The target is a glycoside hydrolase family 104 protein from Pseudomonadota.

Target sequence: MIEKLRAALADTNVRAFLHVIRAGEGTADDDGYRRQFGGELFTDFSRHPNRAITKTLGDKQLTSTAAGAYQFLGRTWSECQAALNLPDFSPASQDLAAVFLIARRKGLRACHSRPS

Starting nanobody, numbered sequentially along the chain: QVQLVESGGGLVQTGGSLRLSCAASGRTYILGSMGWFRQAPGKEREFVSSISLIDGDTFYANSVKGRFTISRDNAKNTVYLQMNSLKAEDTAVYYCAARSGWSSLAFEPSDYAYWGQGTQVTVSS

The predicted pose of the binder on its target:
């Protein structure tokens, strides 16, 4: 499984798609892999920060654990880490988890439409 | 290219229910999250509810919590809004919207790249 995901990351179309996702999350810049909900940066890539951060967005007060280039919720990251046996929250691990989630979604759609 | 088509709008009495559907077609695998906005006459388009197509997380505007439920059927590329206990203030054109970002915590129209044409919901007393 993980070897197929690493191979997918070599594909320029896959990398371009990951960048589109990051643009939608506001994490397409050089610091995007270290960004937490609300914009604050973490420095330790050994694990997902899993820190609940409260932010005001307009008239809303929101709390989230989202972190990294794809704004993984702490629980979503735990699922990916367990499924892939990821050793850390490095940029490489984040990209692998992202491709894993995309492949899982495409697998559901592939039953109906995607050529392989 | 992604296309969104809403359906299920109509006229309903106060206290009634409606279920809206939003079918996505085209390159739907690029979508990470979807949501519903509404616009009443003379008002700006406002956030109603959102769902991540990736992790299933949902968010609701305070005015609809407990009355509206957003859900998805990824196999059909469709998102639903079940609207219960409808009130006169729920009268609006409801728009389906979609974006490439995964988080359900996107509340501004400018966060969403793809839009449906809207479906009218009218709640009469």
């Amino acid at each position: 499984m993980i070897e197929k995901l690493r191979a997918a990351l070599a594909d320029t179309n896959v990398r371009a798609f990951l960048h589109v996702i990051r643009a939608g999350e506001g994490t397409a810049d050089d610091d995007g892999y270290r960004r937490q909900f609300g914009g604050e940066l973490f420095t330790d890539f050994s694990r997902h920060p899993n820190r609940a951060i409260t932010k005001t967005l307009g008239d809303k007060q929101l709390t989230s654990t989202a972190a990294g280039a794809y704004q993984f919720l702490g629980r979503t990251w735990s699922e990916c880490q367990a499924a892939l046996n990821l050793p850390d929250f490095s940029p490489a691990s984040q990209d692998l988890a992202a491709v894993f989630l995309i492949a899982r979604r495409k697998g559901l759609r592939a039953c109906h439409s995607r050529p392989s | 290219q992604v296309q969104l088509v809403e359906s299920g709008g109509g006229l309903v009495q106060t206290g009634g229910s409606l279920r809206l559907s939003c079918a996505a077609s085209g390159r739907t695998y690029i979508l990470g999250s979807m949501g519903w906005f509404r616009q009443a006459p003379g008002k700006e388009r406002e956030f109603v509810s959102s769902i991540s197509l990736i992790d299933g997380d949902t968010f609701y505007a305070n005015s609809v919590k407990g009355r509206f439920t957003i859900s998805r059927d990824n196999a059909k590329n469709t998102v639903y809004l079940q609207m219960n206990s409808l009130k006169a203030e729920d009268t609006a054109v409801y728009y389906c919207a979609a974006r490439s970002g995964w988080s359900s915590l996107a509340f501004e129209p400018s966060d969403y790249a793809y839009w449906g044409q809207g479906t009218q919901v009218t709640v009469s007393s």

All structures and effects on binding described here were computed, and none was measured.

## Step 1: Leu31Ile + Ile54Glu

The binder's Leu31 (CDR1) grazed target Arg105, and its Ile54 (CDR2) lay against target Leu101. With both changed, predicted binding was far weaker. No reliable complex was modelled. A charge beside a leucine may have been costly, but the two changes could not be separated.

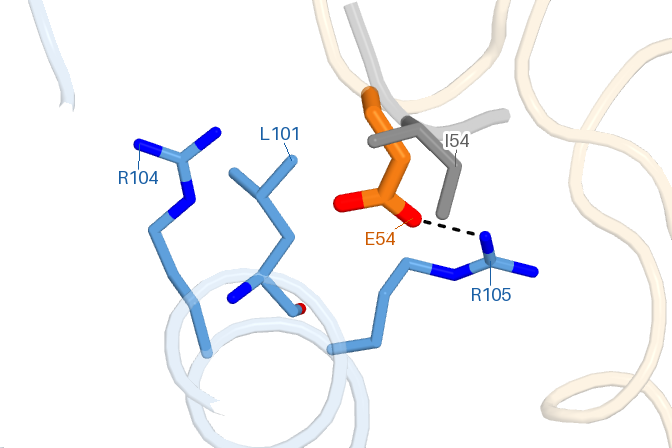
Ile54Glu near target Leu101, Arg104 and Arg105, with the old side chain gray, the new one orange and target residues blue. Throughout, dashed lines are the polar contacts of just the one model drawn; only those that persist from model to model count as bonds in the text.

## Step 2: Tyr29Phe + Asp55Ser

Tyr29 (CDR1) rested on target Lys106, while Asp55 (CDR2) only brushed target Leu73 and Thr76. Predicted binding came out weaker, and the binder's placement became uncertain. Losing either the tyrosine hydroxyl or the aspartate charge could have been responsible.

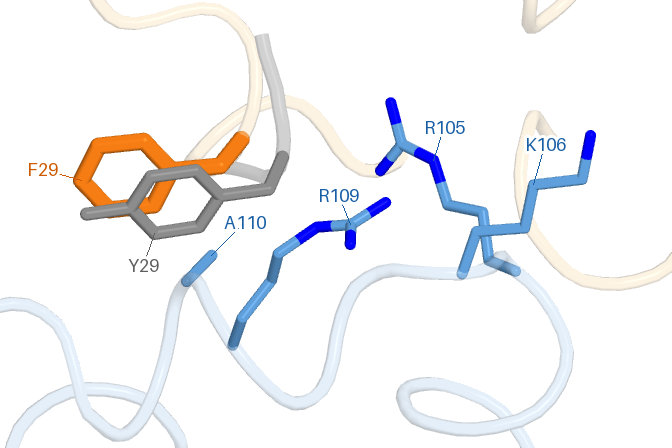
Tyr29Phe with target Arg105, Lys106, Arg109 and Ala110.

## Step 3: Asp57Tyr + Trp102Arg

Asp57 (CDR2) touched target Leu73 and formed a salt bridge with Arg75. Trp102 (CDR3) filled a pocket of target Ile21, Tyr70, Ala98, Leu101 and Ile102, its backbone hydrogen-bonded to Glu25. The pair made predicted binding much weaker. No dependable pose emerged, plausibly because a salt bridge was removed and a charge was aimed at a hydrophobic pocket.

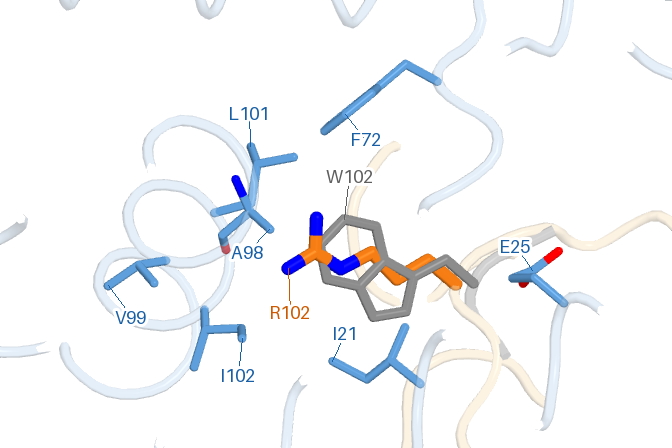
Trp102Arg, laid onto the earlier design's pose, among target Ile21, Phe72, Ala98, Leu101 and Ile102.

## Step 4: Tyr29Ser

This change removed the ring that leaned on target Lys106. Predicted binding was weaker, with no well-defined complex. Because the change came alone, it suggested that the large side chain helped, probably by covering the hydrocarbon stem of the lysine.

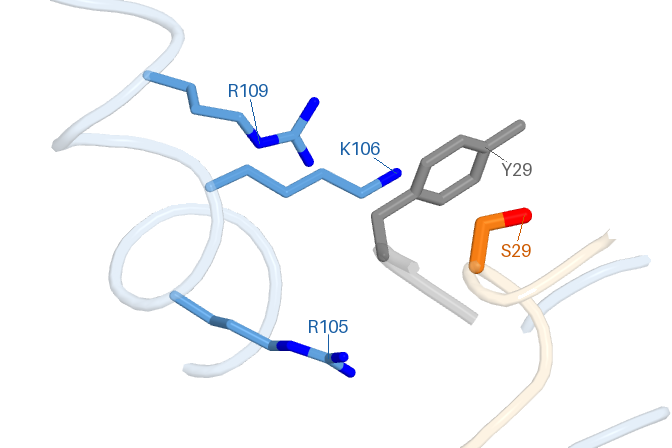
Tyr29Ser beside target Arg105, Lys106 and Arg109.

## Step 5: Arg99Pro + Ser100Asn

In CDR3, Arg99 hydrogen-bonded to the backbone of target Gly24 and formed a salt bridge with Glu25. Ser100 bonded to the backbone of target Val20. Replacing them gave far weaker predicted binding and left the pose unresolved. Proline cannot make arginine's bonds and may have distorted the loop, though asparagine could also have contributed.

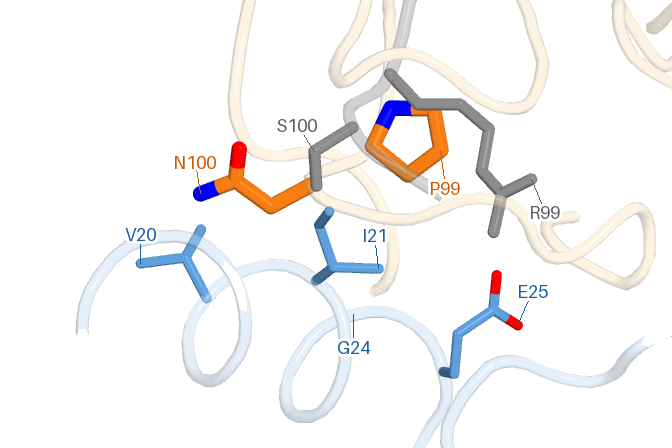
Arg99Pro + Ser100Asn near target Val20, Ile21, Gly24 and Glu25.

## Step 6: Leu53Met

Leu53 (CDR2) sat against target Arg105. With methionine there, predicted binding was stronger, and this became the best design so far. Met53 made only slight contact with Arg105, while the binder's framework residue Asn62 gained a hydrogen bond to the backbone of target Asp59. The local contacts did not explain the gain, but the more flexible side chain may have let the binder settle differently.

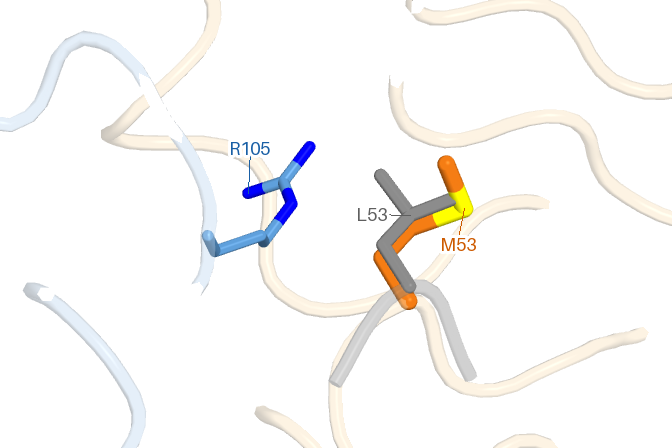
Leu53Met next to target Arg105.

## Step 7: Gly101Ala + Trp102Phe + Ser103Thr

In CDR3, Gly101 skimmed target Ile21, Gly24 and Glu25. Trp102 occupied the hydrophobic pocket, by now also touching target Phe72, and the backbones of Trp102 and Ser103 bonded to target Glu25. Predicted binding became far stronger, and all three changes were carried forward.

Ala101 fitted against target Gly24 and Glu25. Phe102 kept the pocket contacts except Phe72, and Thr103 added side-chain contact with Glu25, with both backbone bonds intact. Elsewhere, Tyr29 shifted from target Phe17 toward Arg105, Ser100 traded its bond to target Val20 for contact with Phe17, and Phe59 left target Lys60. The added methyl groups and smaller ring probably gave a snugger fit, though no single change could be credited.

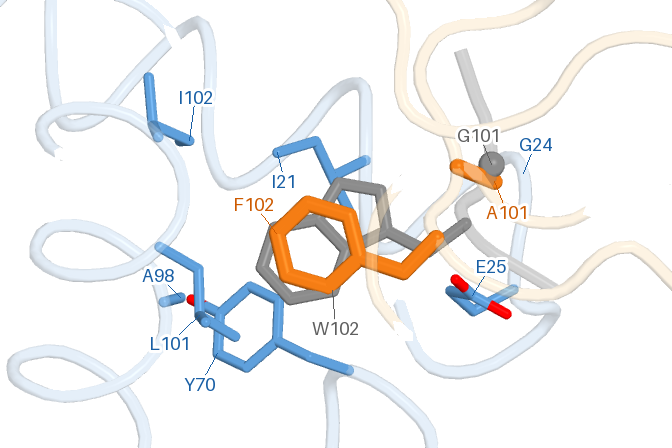
Gly101Ala + Trp102Phe with target Ile21, Gly24, Glu25, Tyr70, Ala98, Leu101 and Ile102.

## Step 8: Leu31Phe + Asp55Glu + Asp57Asn

The backbone of Leu31 bonded to target Arg105. Asp55 touched target Leu73 and bonded to Arg75 through its backbone, while Asp57 held the salt bridge to Arg75. The result was weaker predicted binding.

Phe31 and Glu55 kept the old contacts, and Glu55 added hydrogen bonds to target Thr76 and the Leu73 backbone. Neutral Asn57, however, only grazed Leu73 and Arg75. Thr28 also lost its bond to target Arg105, and Phe102 its contact with target Leu101. These losses, including the salt bridge, may have outweighed the new bonds.

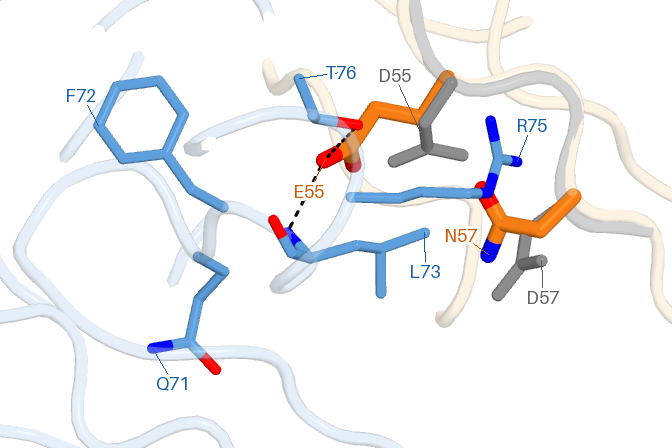
Asp55Glu + Asp57Asn near target Leu73, Arg75 and Thr76.

## Step 9: Phe102Lys

Phe102 was enclosed by target Ile21, Tyr70, Ala98, Leu101 and Ile102. Lysine in its place made predicted binding far weaker, and no trustworthy complex was found. Like the earlier arginine variant, this suggested that the pocket suited an aromatic ring and could not compensate a buried positive charge.

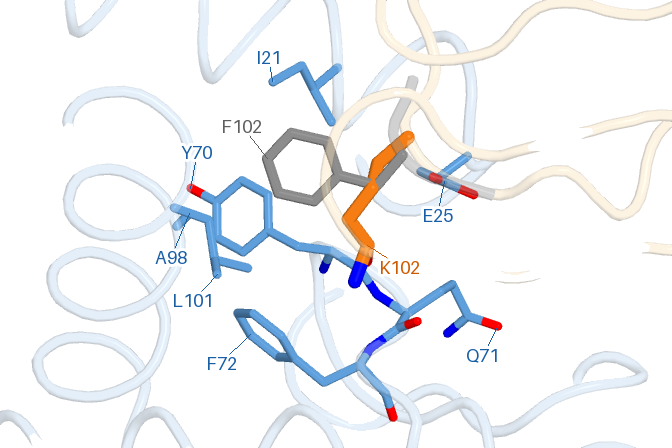
Phe102Lys among target Ile21, Glu25, Tyr70, Phe72, Ala98 and Leu101.

## Step 10: Asp55Thr + Ala101Ser

Asp55 contacted target Leu73 and Arg75, and Ala101 nestled against target Gly24 and Glu25. Predicted binding was much weaker after these changes, and the docking was uncertain. A hydroxyl may have fitted poorly in the close space at 101, or threonine may have disturbed the CDR2 turn.

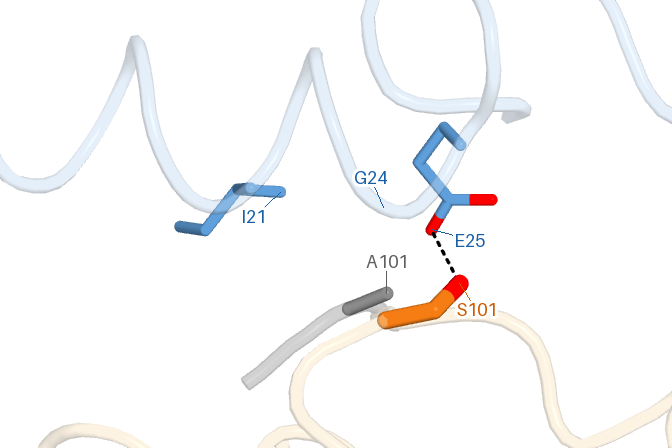
Ala101Ser beside target Ile21, Gly24 and Glu25.

## Step 11: Tyr29Ser + Ile54Glu + Leu105Phe

Tyr29 lay along target Arg105 and Lys106, Ile54 against target Leu101 and Arg105, and the binder's Leu105 (CDR3) against target Phe37. Together the changes left predicted binding far weaker.

Glu54 gained a salt bridge to target Arg105 and Phe105 reached target Ala66. Ser29 kept only Lys106, and Asn62 lost a hydrogen bond to target Asp59. Tyr29Ser had already been unfavorable alone, and the new salt bridge may not have repaid the cost of a charge beside Leu101.

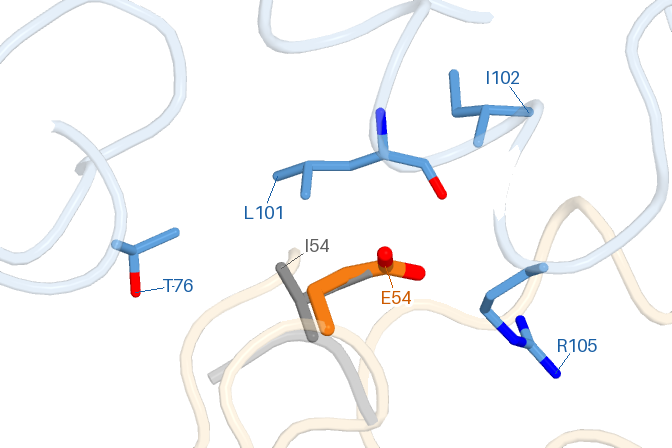
Ile54Glu with target Thr76, Leu101, Ile102 and Arg105.

## Step 12: Phe59Trp + Ser100Asp

Phe59 (CDR2) touched target Leu62, and Ser100 touched target Phe17. This variant had far weaker predicted binding and no settled pose. Aspartate would be a poor match for the nonpolar surface around Phe17, and tryptophan may have been too bulky at 59.

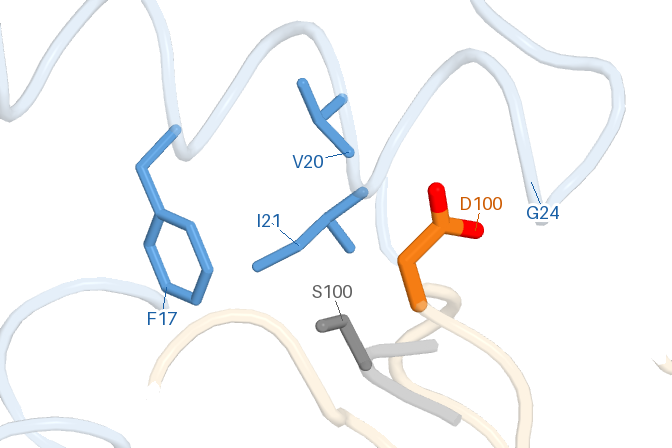
Ser100Asp near target Phe17, Val20, Ile21 and Gly24.

## Step 13: Ser100Tyr + Leu105Ile

Ser100 met target Phe17, and the binder's Leu105 met target Phe37. Predicted binding grew stronger, making this the best design so far.

Tyr100 covered both Phe17 and Val20 of the target, while Ile105 spanned Phe37 and Leu62. The backbone of the binder's Gly26 gained a bond to target Arg109, although Phe102 lost contact with target Leu101. Wider hydrophobic coverage was the likely benefit, from either change or both.

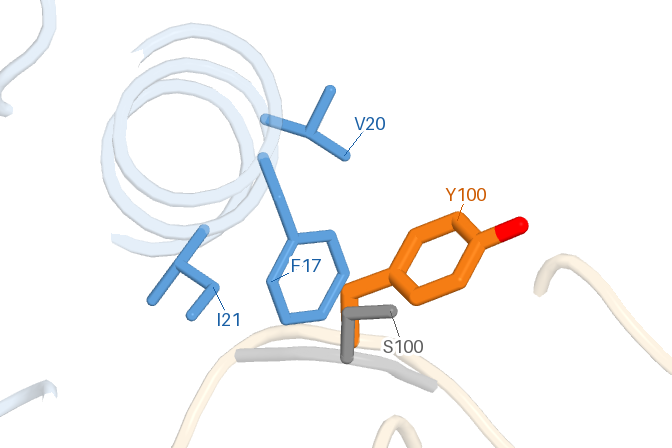
Ser100Tyr with target Phe17, Val20 and Ile21.

## Step 14: Thr28Tyr

Thr28 (CDR1) bonded to target Arg105 through its backbone. Predicted binding was essentially unchanged, and threonine was retained. Tyr28 kept that bond, added another to the backbone of target Lys106 and leaned on Arg109, but Gly26 lost its bond to Arg109. The gains and the loss seemed to cancel.

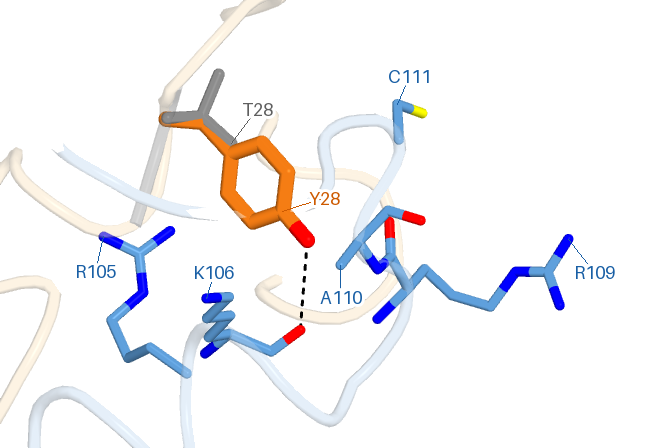
Thr28Tyr beside target Arg105, Lys106 and Arg109.

## Step 15: Ile30Leu

Ile30 (CDR1) rested against target Phe17. The swap left predicted binding about the same and was not adopted. Leu30 made the same contact, suggesting that either hydrophobic shape suited this spot.

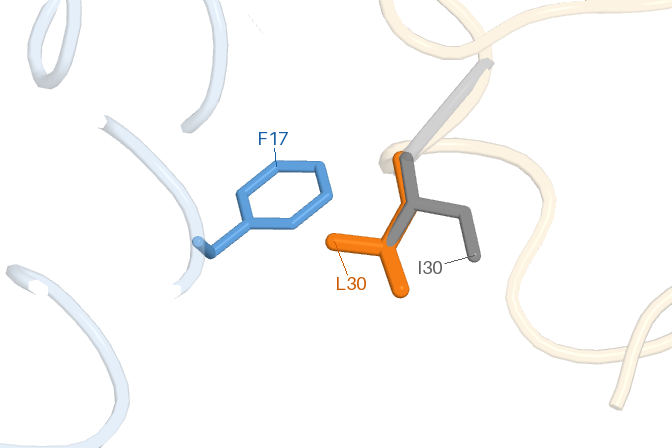
Ile30Leu next to target Phe17.

## Step 16: Leu31Ala + Ile54Leu + Arg99Tyr

The backbone of Leu31 bonded to target Arg105, Ile54 touched target Leu101 and Arg105, and Arg99 bonded to the backbone of target Gly24. Far weaker predicted binding followed, with no reliable placement. Losing the arginine was a plausible cause, as in step 5, but the other changes could also have unsettled their loops.

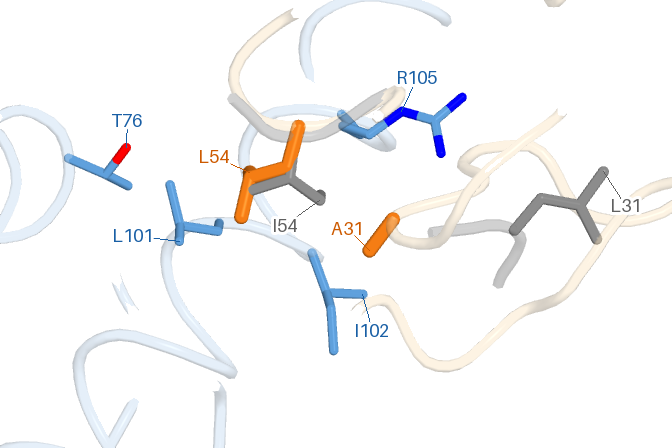
Leu31Ala + Ile54Leu, laid onto the earlier design's pose, near target Thr76, Leu101, Ile102 and Arg105.

## Step 17: Gly26Asn + Arg99Gln + Ile105Asp

Gly26 (CDR1) made a backbone bond to target Arg109, Arg99 bonded to target Gly24, and Ile105 lay against target Phe37 and Leu62. Predicted binding was much weaker, and the complex could not be modelled with confidence. Aspartate facing a hydrophobic patch and the loss of Arg99 were both likely costs, and the role of Asn26 remained unclear.

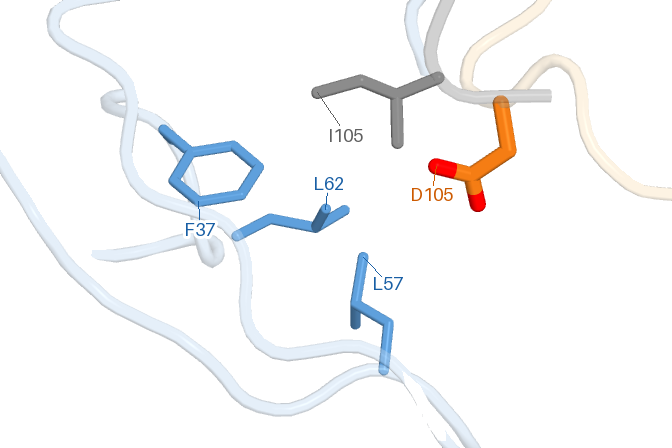
Ile105Asp, laid onto the earlier design's pose, with target Phe37, Leu57 and Leu62.

## What the target wants

The best design overall came from step 13 and carried Leu53Met + Ser100Tyr + Gly101Ala + Trp102Phe + Ser103Thr + Leu105Ile. Its predicted binding was far stronger than the starting design's, and its interface was modelled with confidence.

Final sequence: QVQLVESGGGLVQTGGSLRLSCAASGRTYILGSMGWFRQAPGKEREFVSSISMIDGDTFYANSVKGRFTISRDNAKNTVYLQMNSLKAEDTAVYYCAARYAFTSIAFEPSDYAYWGQGTQVTVSS

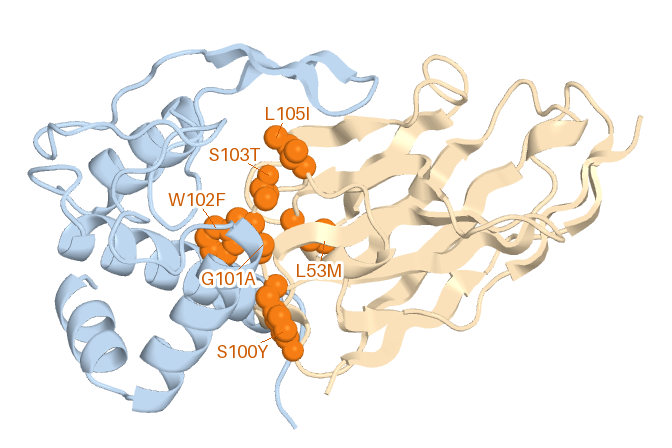
The final complex, with the target pale blue, the binder pale orange and side chains that differ from the start as orange spheres.

The predictions favored a largely hydrophobic CDR3, with an aromatic ring at 102 in the pocket of target Ile21, Tyr70, Ala98 and Ile102. Around it, the best design had Tyr100 over target Phe17 and Val20, compact Ala101 and Thr103 against target Glu25, and Ile105 on target Phe37 and Leu62. Phe59 and Phe107 also covered target Leu62.

In the other loops, the predictions favored Tyr29 along target Arg105 and Lys106, isoleucine or leucine at 30, and methionine at 53. Position 28, which bonded through its backbone, accepted threonine or tyrosine. Arg99 at target Gly24 and Asp57 at target Arg75 looked worth keeping, as did Leu31, Ile54 and Asp55. Every variant that replaced one of them had weaker predicted binding, though none was changed alone.

The clearest things to avoid were a positive charge at 102 and shrinking Tyr29 to serine. Acidic residues at 54, 100 or 105, all facing hydrophobic surface, also appeared only in variants with far weaker predicted binding, always alongside other changes.